The starting design was a 64-residue minibinder of four helices, set against a chorismate mutase domain-containing protein from Agaricales. All structures and binding outcomes described here were computed, and none was measured.

Target sequence: MKFAAATIATSLIVMSVMSTPIRRDVNPALIPEFGVEAGVNPTPTGDCDGITGPNGSPILIPCTCPPDRDTFIQSLNTNVNAGFVVNNPSVPVSFPEDNSQASQLARIQTALVTLQNLNGPGIGCPAASTTFLAQQAAIQQGA

Starting binder: SKEEAKKFLKMMYLIMYERQQKSLEEGLEEFEKNGDKEKLREAIESVLGPSSSKTIDEIIEMLQ

Predicted complex (target, then binder):
Amino acid sequence: MKFAAATIATSLIVMSVMSTPIRRDVNPALIPEFGVEAGVNPTPTGDCDGITGPNGSPILIPCTCPPDRDTFIQSLNTNVNAGFVVNNPSVPVSFPEDNSQASQLARIQTALVTLQNLNGPGIGCPAASTTFLAQQAAIQQGA
Amino acid sequence: SKEEAKKFLKMMYLIMYERQQKSLEEGLEEFEKNGDKEKLREAIESVLGPSSSKTIDEIIEMLQ
Repeated sequence: MKFAAATIATSLIVMSVMSTPIRRDVNPALIPEFGVEAGVNPTPTGDCDGITGPNGSPILIPCTCPPDRDTFIQSLNTNVNAGFVVNNPSVPVSFPEDNSQASQLARIQTALVTLQNLNGPGIGCPAASTTFLAQQAAIQQGA
Repeated sequence: SKEEAKKFLKMMYLIMYERQQKSLEEGLEEFEKNGDKEKLREAIESVLGPSSSKTIDEIIEMLQ
């Protein structure tokens, strides 16, 4: 099976081309909600229920995931202002504010990589800590 | 079912960033060519995390 990879042109935020970028908060209304509650059905190993997988069972996530909303937003702001995930600089990010499908997907992707790298490169909360997969699928259906 | 597993992997692929996408493509190629699950498992785990190890094994079994 071959995925037809559409090359998504990397959009640099206009604010980053000035000589002294001004720190600003992302618009909170554009930040995707996690859609999963932390601490559901804890096991003795510190694992909790995330989203339902294709086998019909919950995908396990750390019980500390998803993170505190304010902590996440601070990390998201840092990454968006930098233009990349500061804890994993090889991962560029953007947070476009228009309502196109491409921009909505870019915001979800940026939120996800911020979660995945909260505590260092590859150290954070996994995708199953959120409904981002379902949110992305709804966007592609033109909802 | 195998179709549900394929759909889930496609959803994951579309939300992944470029390096994760390449890893999943390579893992799927090795799995289809040789039956080798190791790269595919690592690629899925990069997104779902180590807590999901049993779910990852089940997804891969559903693809067989």

Helix 1 of the binder laid Phe8, Met11, Met12 and Ile15 around target Leu133, and Tyr17 in the following loop rested on target Val91 and Val113. Binder Val47, in helix 3, made a main-chain hydrogen bond with target Ala127. Binder Ser51 and helix 4 met the target's strand residues Asp47 and Ile59 to Ile61, along with its loop at Pro54 and Asn55. Each candidate was made from, and compared with, the best design up to that point, called the parent sequence.

## Candidate 1: Ile59Phe

The takeaway for Ile59Phe was that predicted binding deteriorated. Binder Ile59, in helix 4, had rested against target Pro54, and with phenylalanine there the complex could not be modelled reliably. The ring may have been too bulky for that space.

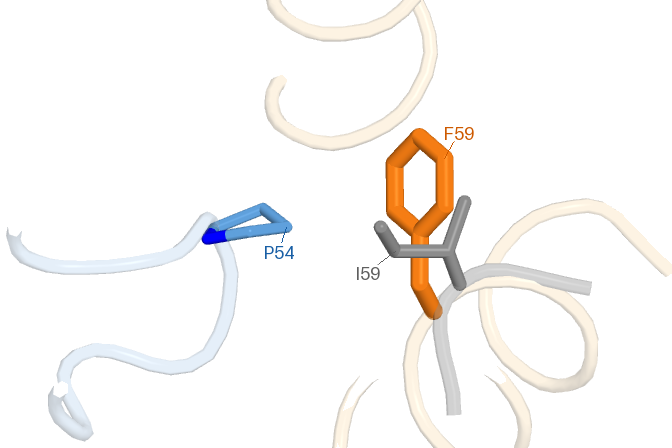
Binder Ile59Phe beside target Pro54, with the old side chain in gray, the new one in orange and the target in blue. Dashes in these pictures mark polar contacts in a single prediction; the description keeps to bonds found in a majority of the models.

## Candidate 2: Phe8Val

Phe8Val in the binder greatly weakened predicted binding. The helix 1 phenylalanine had bridged target Pro54, Ile59 and Leu133, and the variant had no dependable placement. Valine was probably too short to span loop, strand and helix.

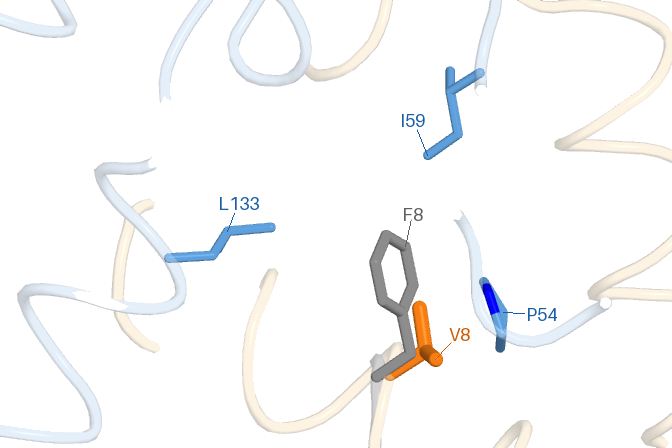
Phe8Val laid onto the parent's pose, with target Pro54, Ile59 and Leu133.

## Candidate 3: Glu4Lys

Tighter binding was computed for Glu4Lys. This helix 1 position only grazed target Pro54 with either side chain, so the contacts did not explain the gain, though the charge reversal may have helped at longer range. Lys4 entered the parent sequence.

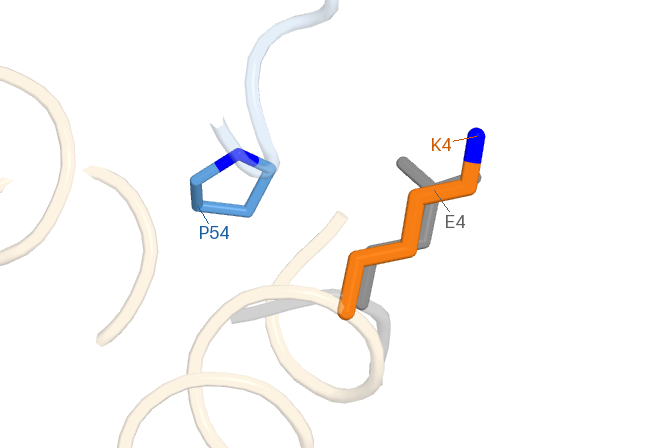
Glu4Lys near target Pro54.

## Candidate 4: Thr55Tyr

The predicted outcome of Thr55Tyr was a strongly destabilized complex. The threonine, in helix 4, had lain against target Ile59, whereas the tyrosine variant could not be positioned with confidence. A large, rigid ring plausibly did not fit beside the strand.

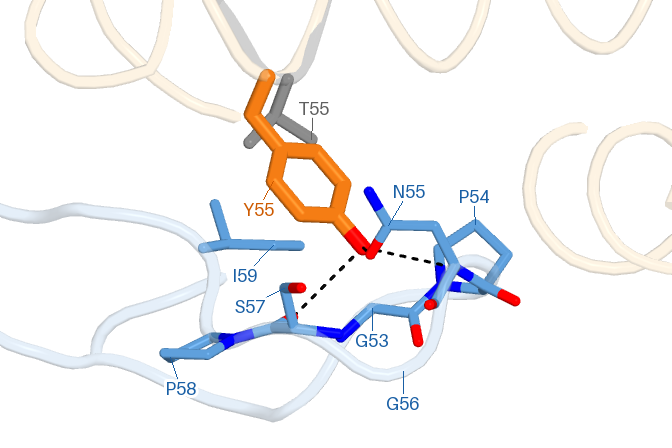
Thr55Tyr with the target stretch from Gly53 to Ile59.

## Candidate 5: Met16Phe

Met16Phe made the binder far less sticky toward the target in the prediction. Met16, in the loop after helix 1, had hydrogen-bonded through its backbone to target Gln109. Phenylalanine could in principle do the same, and with no trustworthy model of the variant, the cause remained unclear.

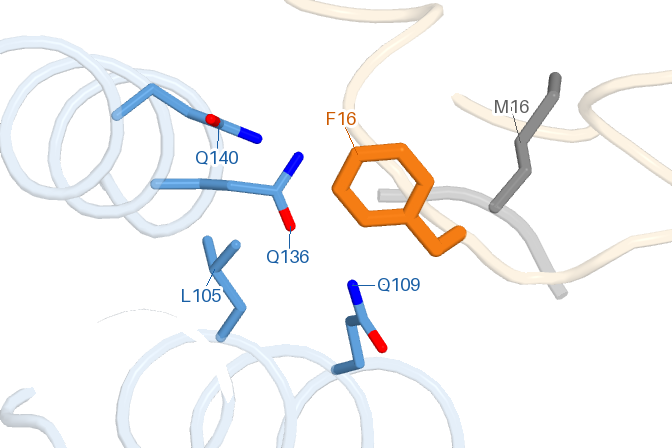
Met16Phe with target Leu105, Gln109, Gln136 and Gln140.

## Candidate 6: Ile15Gln

Placed in the parent sequence, Ile15Gln shifted predicted binding sharply for the worse. The isoleucine, at the end of helix 1, had nestled among target Ile108, Leu112, Phe132, Leu133 and Gln136. No reliable arrangement emerged for glutamine, whose amide would likely be costly to bury in such a greasy pocket.

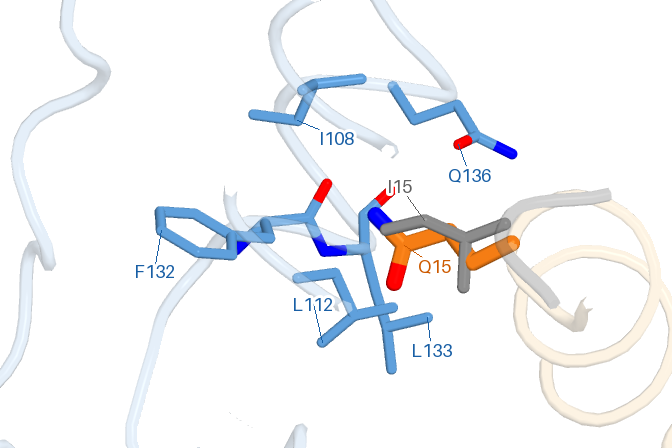
Ile15Gln among target Ile108, Leu112, Phe132, Leu133 and Gln136.

## Candidate 7: Leu14Thr

For Leu14Thr, the upshot was poorer predicted binding. The helix 1 leucine had only brushed target Gln136 and Gln140, while threonine sat against Gln136 and made a backbone hydrogen bond to it. The closer contact did not account for the loss, which may have reflected threonine's lower helix propensity.

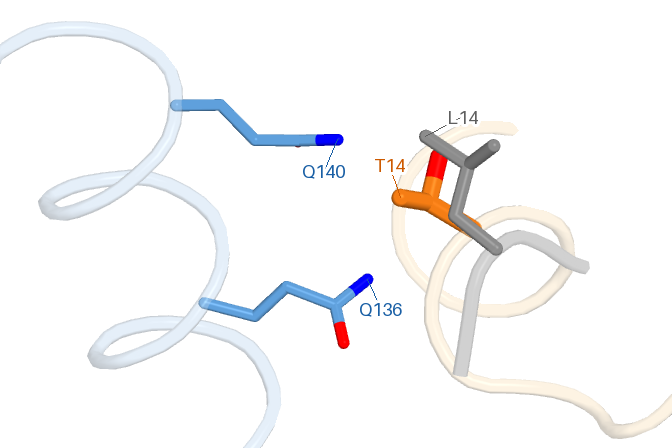
Leu14Thr beside target Gln136 and Gln140.

## Candidate 8: Leu48Phe

Leu48Phe, in helix 3 of the binder, weakened modelled binding. Leucine had skimmed target Leu60, Pro126 and Ala128, and phenylalanine pressed against target Ile59, Ala127 and Ala128. Binder Leu14 also gained contact with target Gln136, and binder Ser52 a hydrogen bond to the target Leu60 backbone. The added contacts left the decline unexplained, although accommodating the ring may have introduced strain.

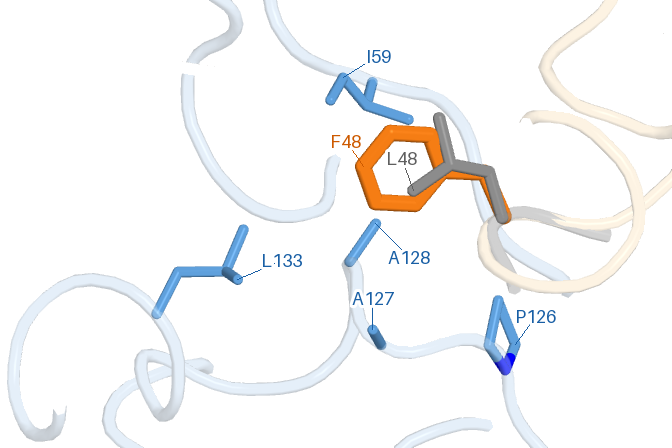
Leu48Phe with target Ile59, Pro126, Ala127, Ala128 and Leu133.

## Candidate 9: Met12Ala

Much weaker binding was computed for Met12Ala. The helix 1 methionine had leaned on target Leu133, and without it the binder's placement became uncertain. A lone methyl group presumably left that leucine poorly covered.

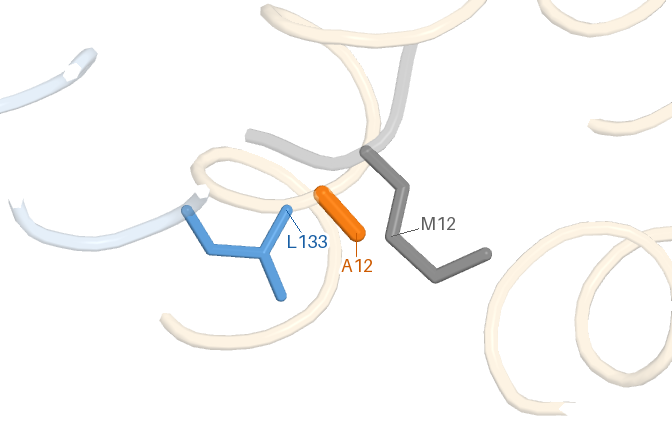
Met12Ala beside target Leu133.

## Candidate 10: Thr55Gln and Glu58Asp

Together, Thr55Gln and Glu58Asp were predicted to stabilize the complex. In helix 4, Gln55 kept threonine's contact with target Ile59, reached target Leu60 and hydrogen-bonded to its backbone. Asp58 only grazed target Asn55, to which Glu58 had been hydrogen-bonded, and binder Ser51 lost its contact with target Leu60. A flexible amide suits an exposed strand backbone, but neither substitution was tested alone, so the gain belonged to the pair. Both were carried forward.

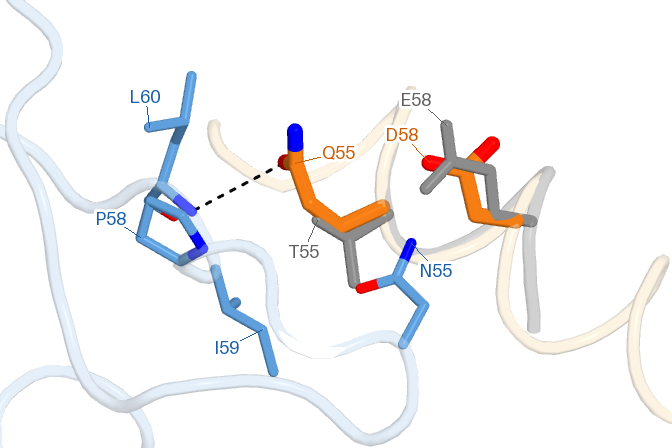
Thr55Gln and Glu58Asp with target Asn55, Pro58, Ile59 and Leu60.

## Candidate 11: Ile15Phe

Ile15Phe left the modelled binder much less adherent to the target. Isoleucine had occupied the pocket of target Ile108, Leu112, Phe132 and Leu133, and the variant found no convincing fit. Taken with the glutamine result, this suggested that the pocket selected for shape as well as hydrophobicity.

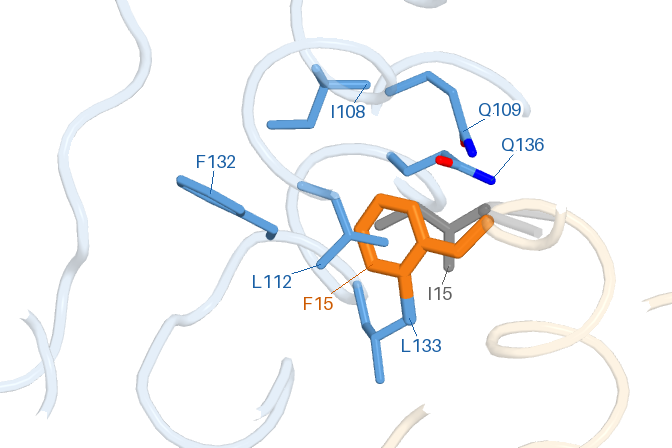
Ile15Phe among target Ile108, Gln109, Leu112, Phe132, Leu133 and Gln136.

## Candidate 12: Ser51Pro

Introduced into the parent sequence, Ser51Pro gave a large unfavorable shift in predicted binding. The loop serine had hydrogen-bonded to target Asp47 and touched target Ile61. Proline lay against target Leu60, Ile61 and Pro62 but had no donor for the aspartate. Elsewhere, backbone hydrogen bonding to target Gln109 moved from binder Leu14 to Ile15 and Met16, and binder Asp58 gained a bond to target Asn55. Losing the Asp47 bond, or stiffening the loop, may have outweighed these additions.

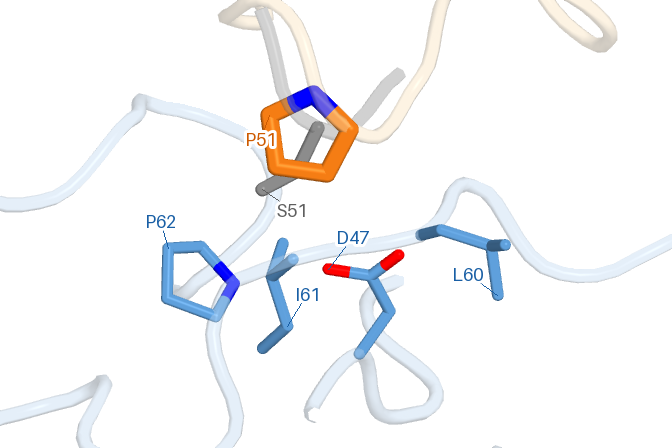
Ser51Pro with target Asp47, Leu60, Ile61 and Pro62.

## Candidate 13: Ala5Pro and Gln20Lys

The takeaway for Ala5Pro with Gln20Lys was a steep fall in predicted binding. Ala5 in helix 1 and Gln20 in helix 2 had made only glancing contact with target Pro54 and Gln116, respectively, and the variant could not be placed reliably. Proline may have disrupted helix 1, but its effect could not be separated from the lysine's.

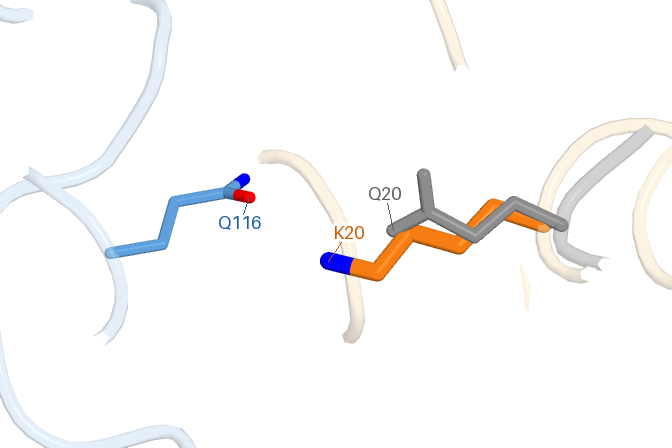
Gln20Lys laid onto the parent's pose, near target Gln116.

## Candidate 14: Ser52Ala

Ser52Ala in the binder strengthened predicted binding. This loop position lightly touched target Ile59 and Leu60 before and after, so the contacts offered no clear reason. Shedding a hydroxyl beside nonpolar side chains may have helped. Ala52 joined the parent sequence.

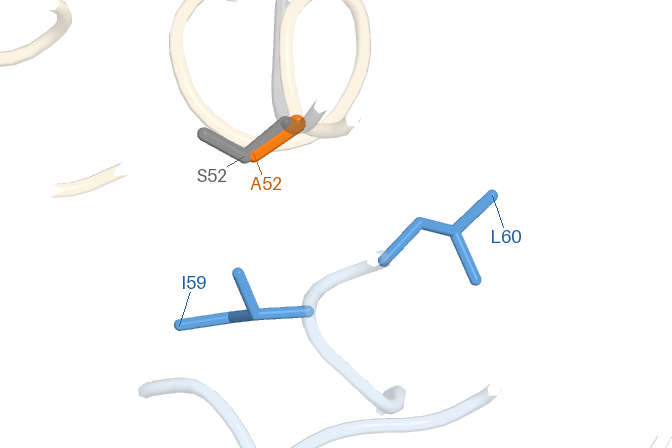
Ser52Ala beside target Ile59 and Leu60.

## Candidate 15: Phe8Ile

For Phe8Ile, computed binding was far weaker. In this parent the ring contacted target Ile51 as well as Pro54, Ile59 and Leu133, and the variant yielded no dependable complex. Like valine, isoleucine was hydrophobic but probably lacked the ring's reach and breadth.

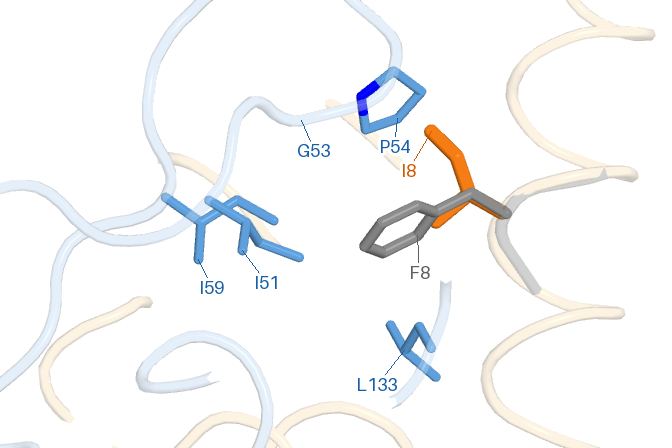
Phe8Ile laid onto the parent's pose, with target Ile51, Gly53, Pro54, Ile59 and Leu133.

## Candidate 16: Leu48Thr and Ser51Asn

The modelled outcome of Leu48Thr with Ser51Asn was a much less stable complex. Binder Leu48 had by now settled against target Ile59, while binder Ser51 bonded to target Asp47 and touched target Ile61. The variant's geometry was uncertain, and lost hydrophobic contact, a disturbed hydrogen bond or both could have been responsible.

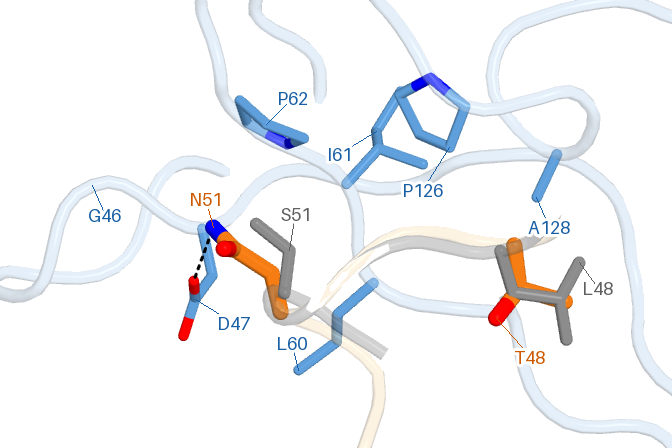
Leu48Thr and Ser51Asn with target Gly46, Asp47, Leu60, Ile61, Pro62, Pro126 and Ala128.

## Candidate 17: Lys22Glu

Lys22Glu left the binder about as sticky as before in the prediction. Neither side chain at this helix 2 position made lasting contact with the target, which likely explained the tolerance. Binder Ser51 regained contact with target Leu60 without evident benefit, and the substitution was not kept.

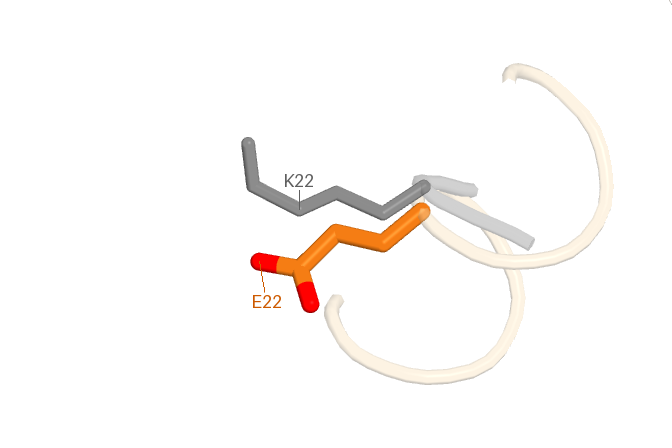
Lys22Glu, with no target residue near enough to be drawn.

## Candidate 18: Phe8Ser and Leu48Ile

Placed in the parent sequence, Phe8Ser and Leu48Ile shifted predicted binding very unfavorably. Binder Phe8 had covered target Ile51, Pro54, Ile59 and Leu133, with binder Leu48 also meeting target Ile59, and no reliable model emerged for the pair. Loss of the ring was a plausible cause given the earlier substitutions there, although Leu48Ile may have contributed.

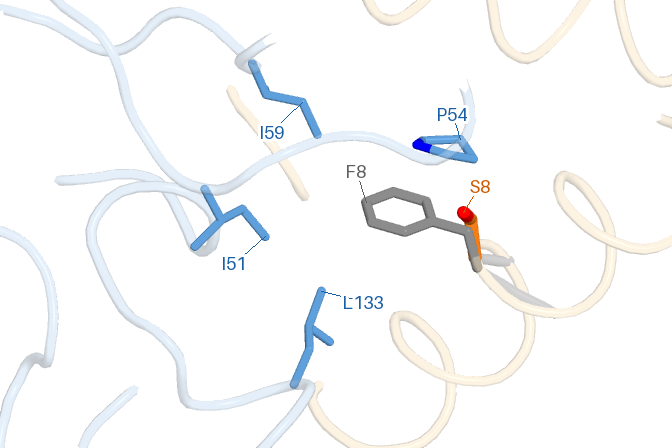
Phe8Ser laid onto the parent's pose, with target Ile51, Pro54, Ile59 and Leu133.

## The resulting design and the target's preferences

Candidate 14 ranked best overall. It carried Glu4Lys, Ser52Ala, Thr55Gln and Glu58Asp, had a confidently modelled interface, and was predicted to bind far better than the start.

Final binder: SKEKAKKFLKMMYLIMYERQQKSLEEGLEEFEKNGDKEKLREAIESVLGPSASKQIDDIIEMLQ

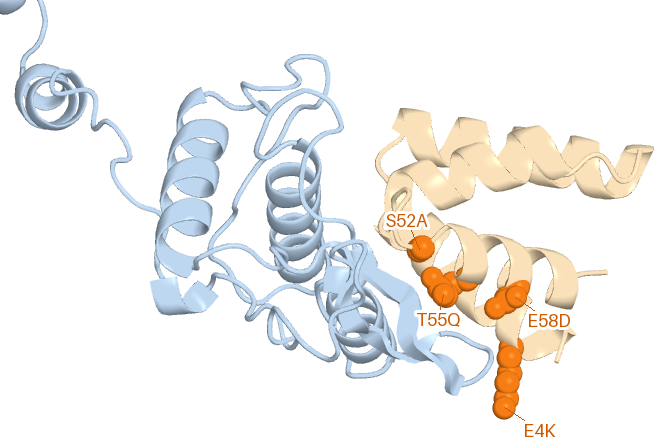
The whole final complex, with the target in pale blue, the binder in pale orange and side chains that differ from the start as orange spheres.

The predictions favored a closely fitted hydrophobic face on binder helix 1: an aromatic ring at position 8 spanning target Pro54, Ile59 and Leu133, a long nonpolar side chain at 12, and isoleucine at 15 in the pocket by target Leu112 and Phe132. Along the target's strands, they favored a small hydrogen-bond donor at binder position 51 for target Asp47, leucine at 48, and glutamine at 55 reaching the target Leu60 backbone, tested only alongside Asp58. At the rim, they preferred binder Lys4 and Ala52. Binder Met11, Tyr17, Val47 and Met62 also lined the interface but were never varied.

The predictions argued against shrinking binder Phe8 or Met12, making position 15 polar, placing threonine at 14 or proline at 51, and introducing aromatic rings at 15, 16, 48, 55 or 59. Extra contacts alone did not assure better predicted binding, and the favored substitutions all left the hydrophobic center of the interface intact.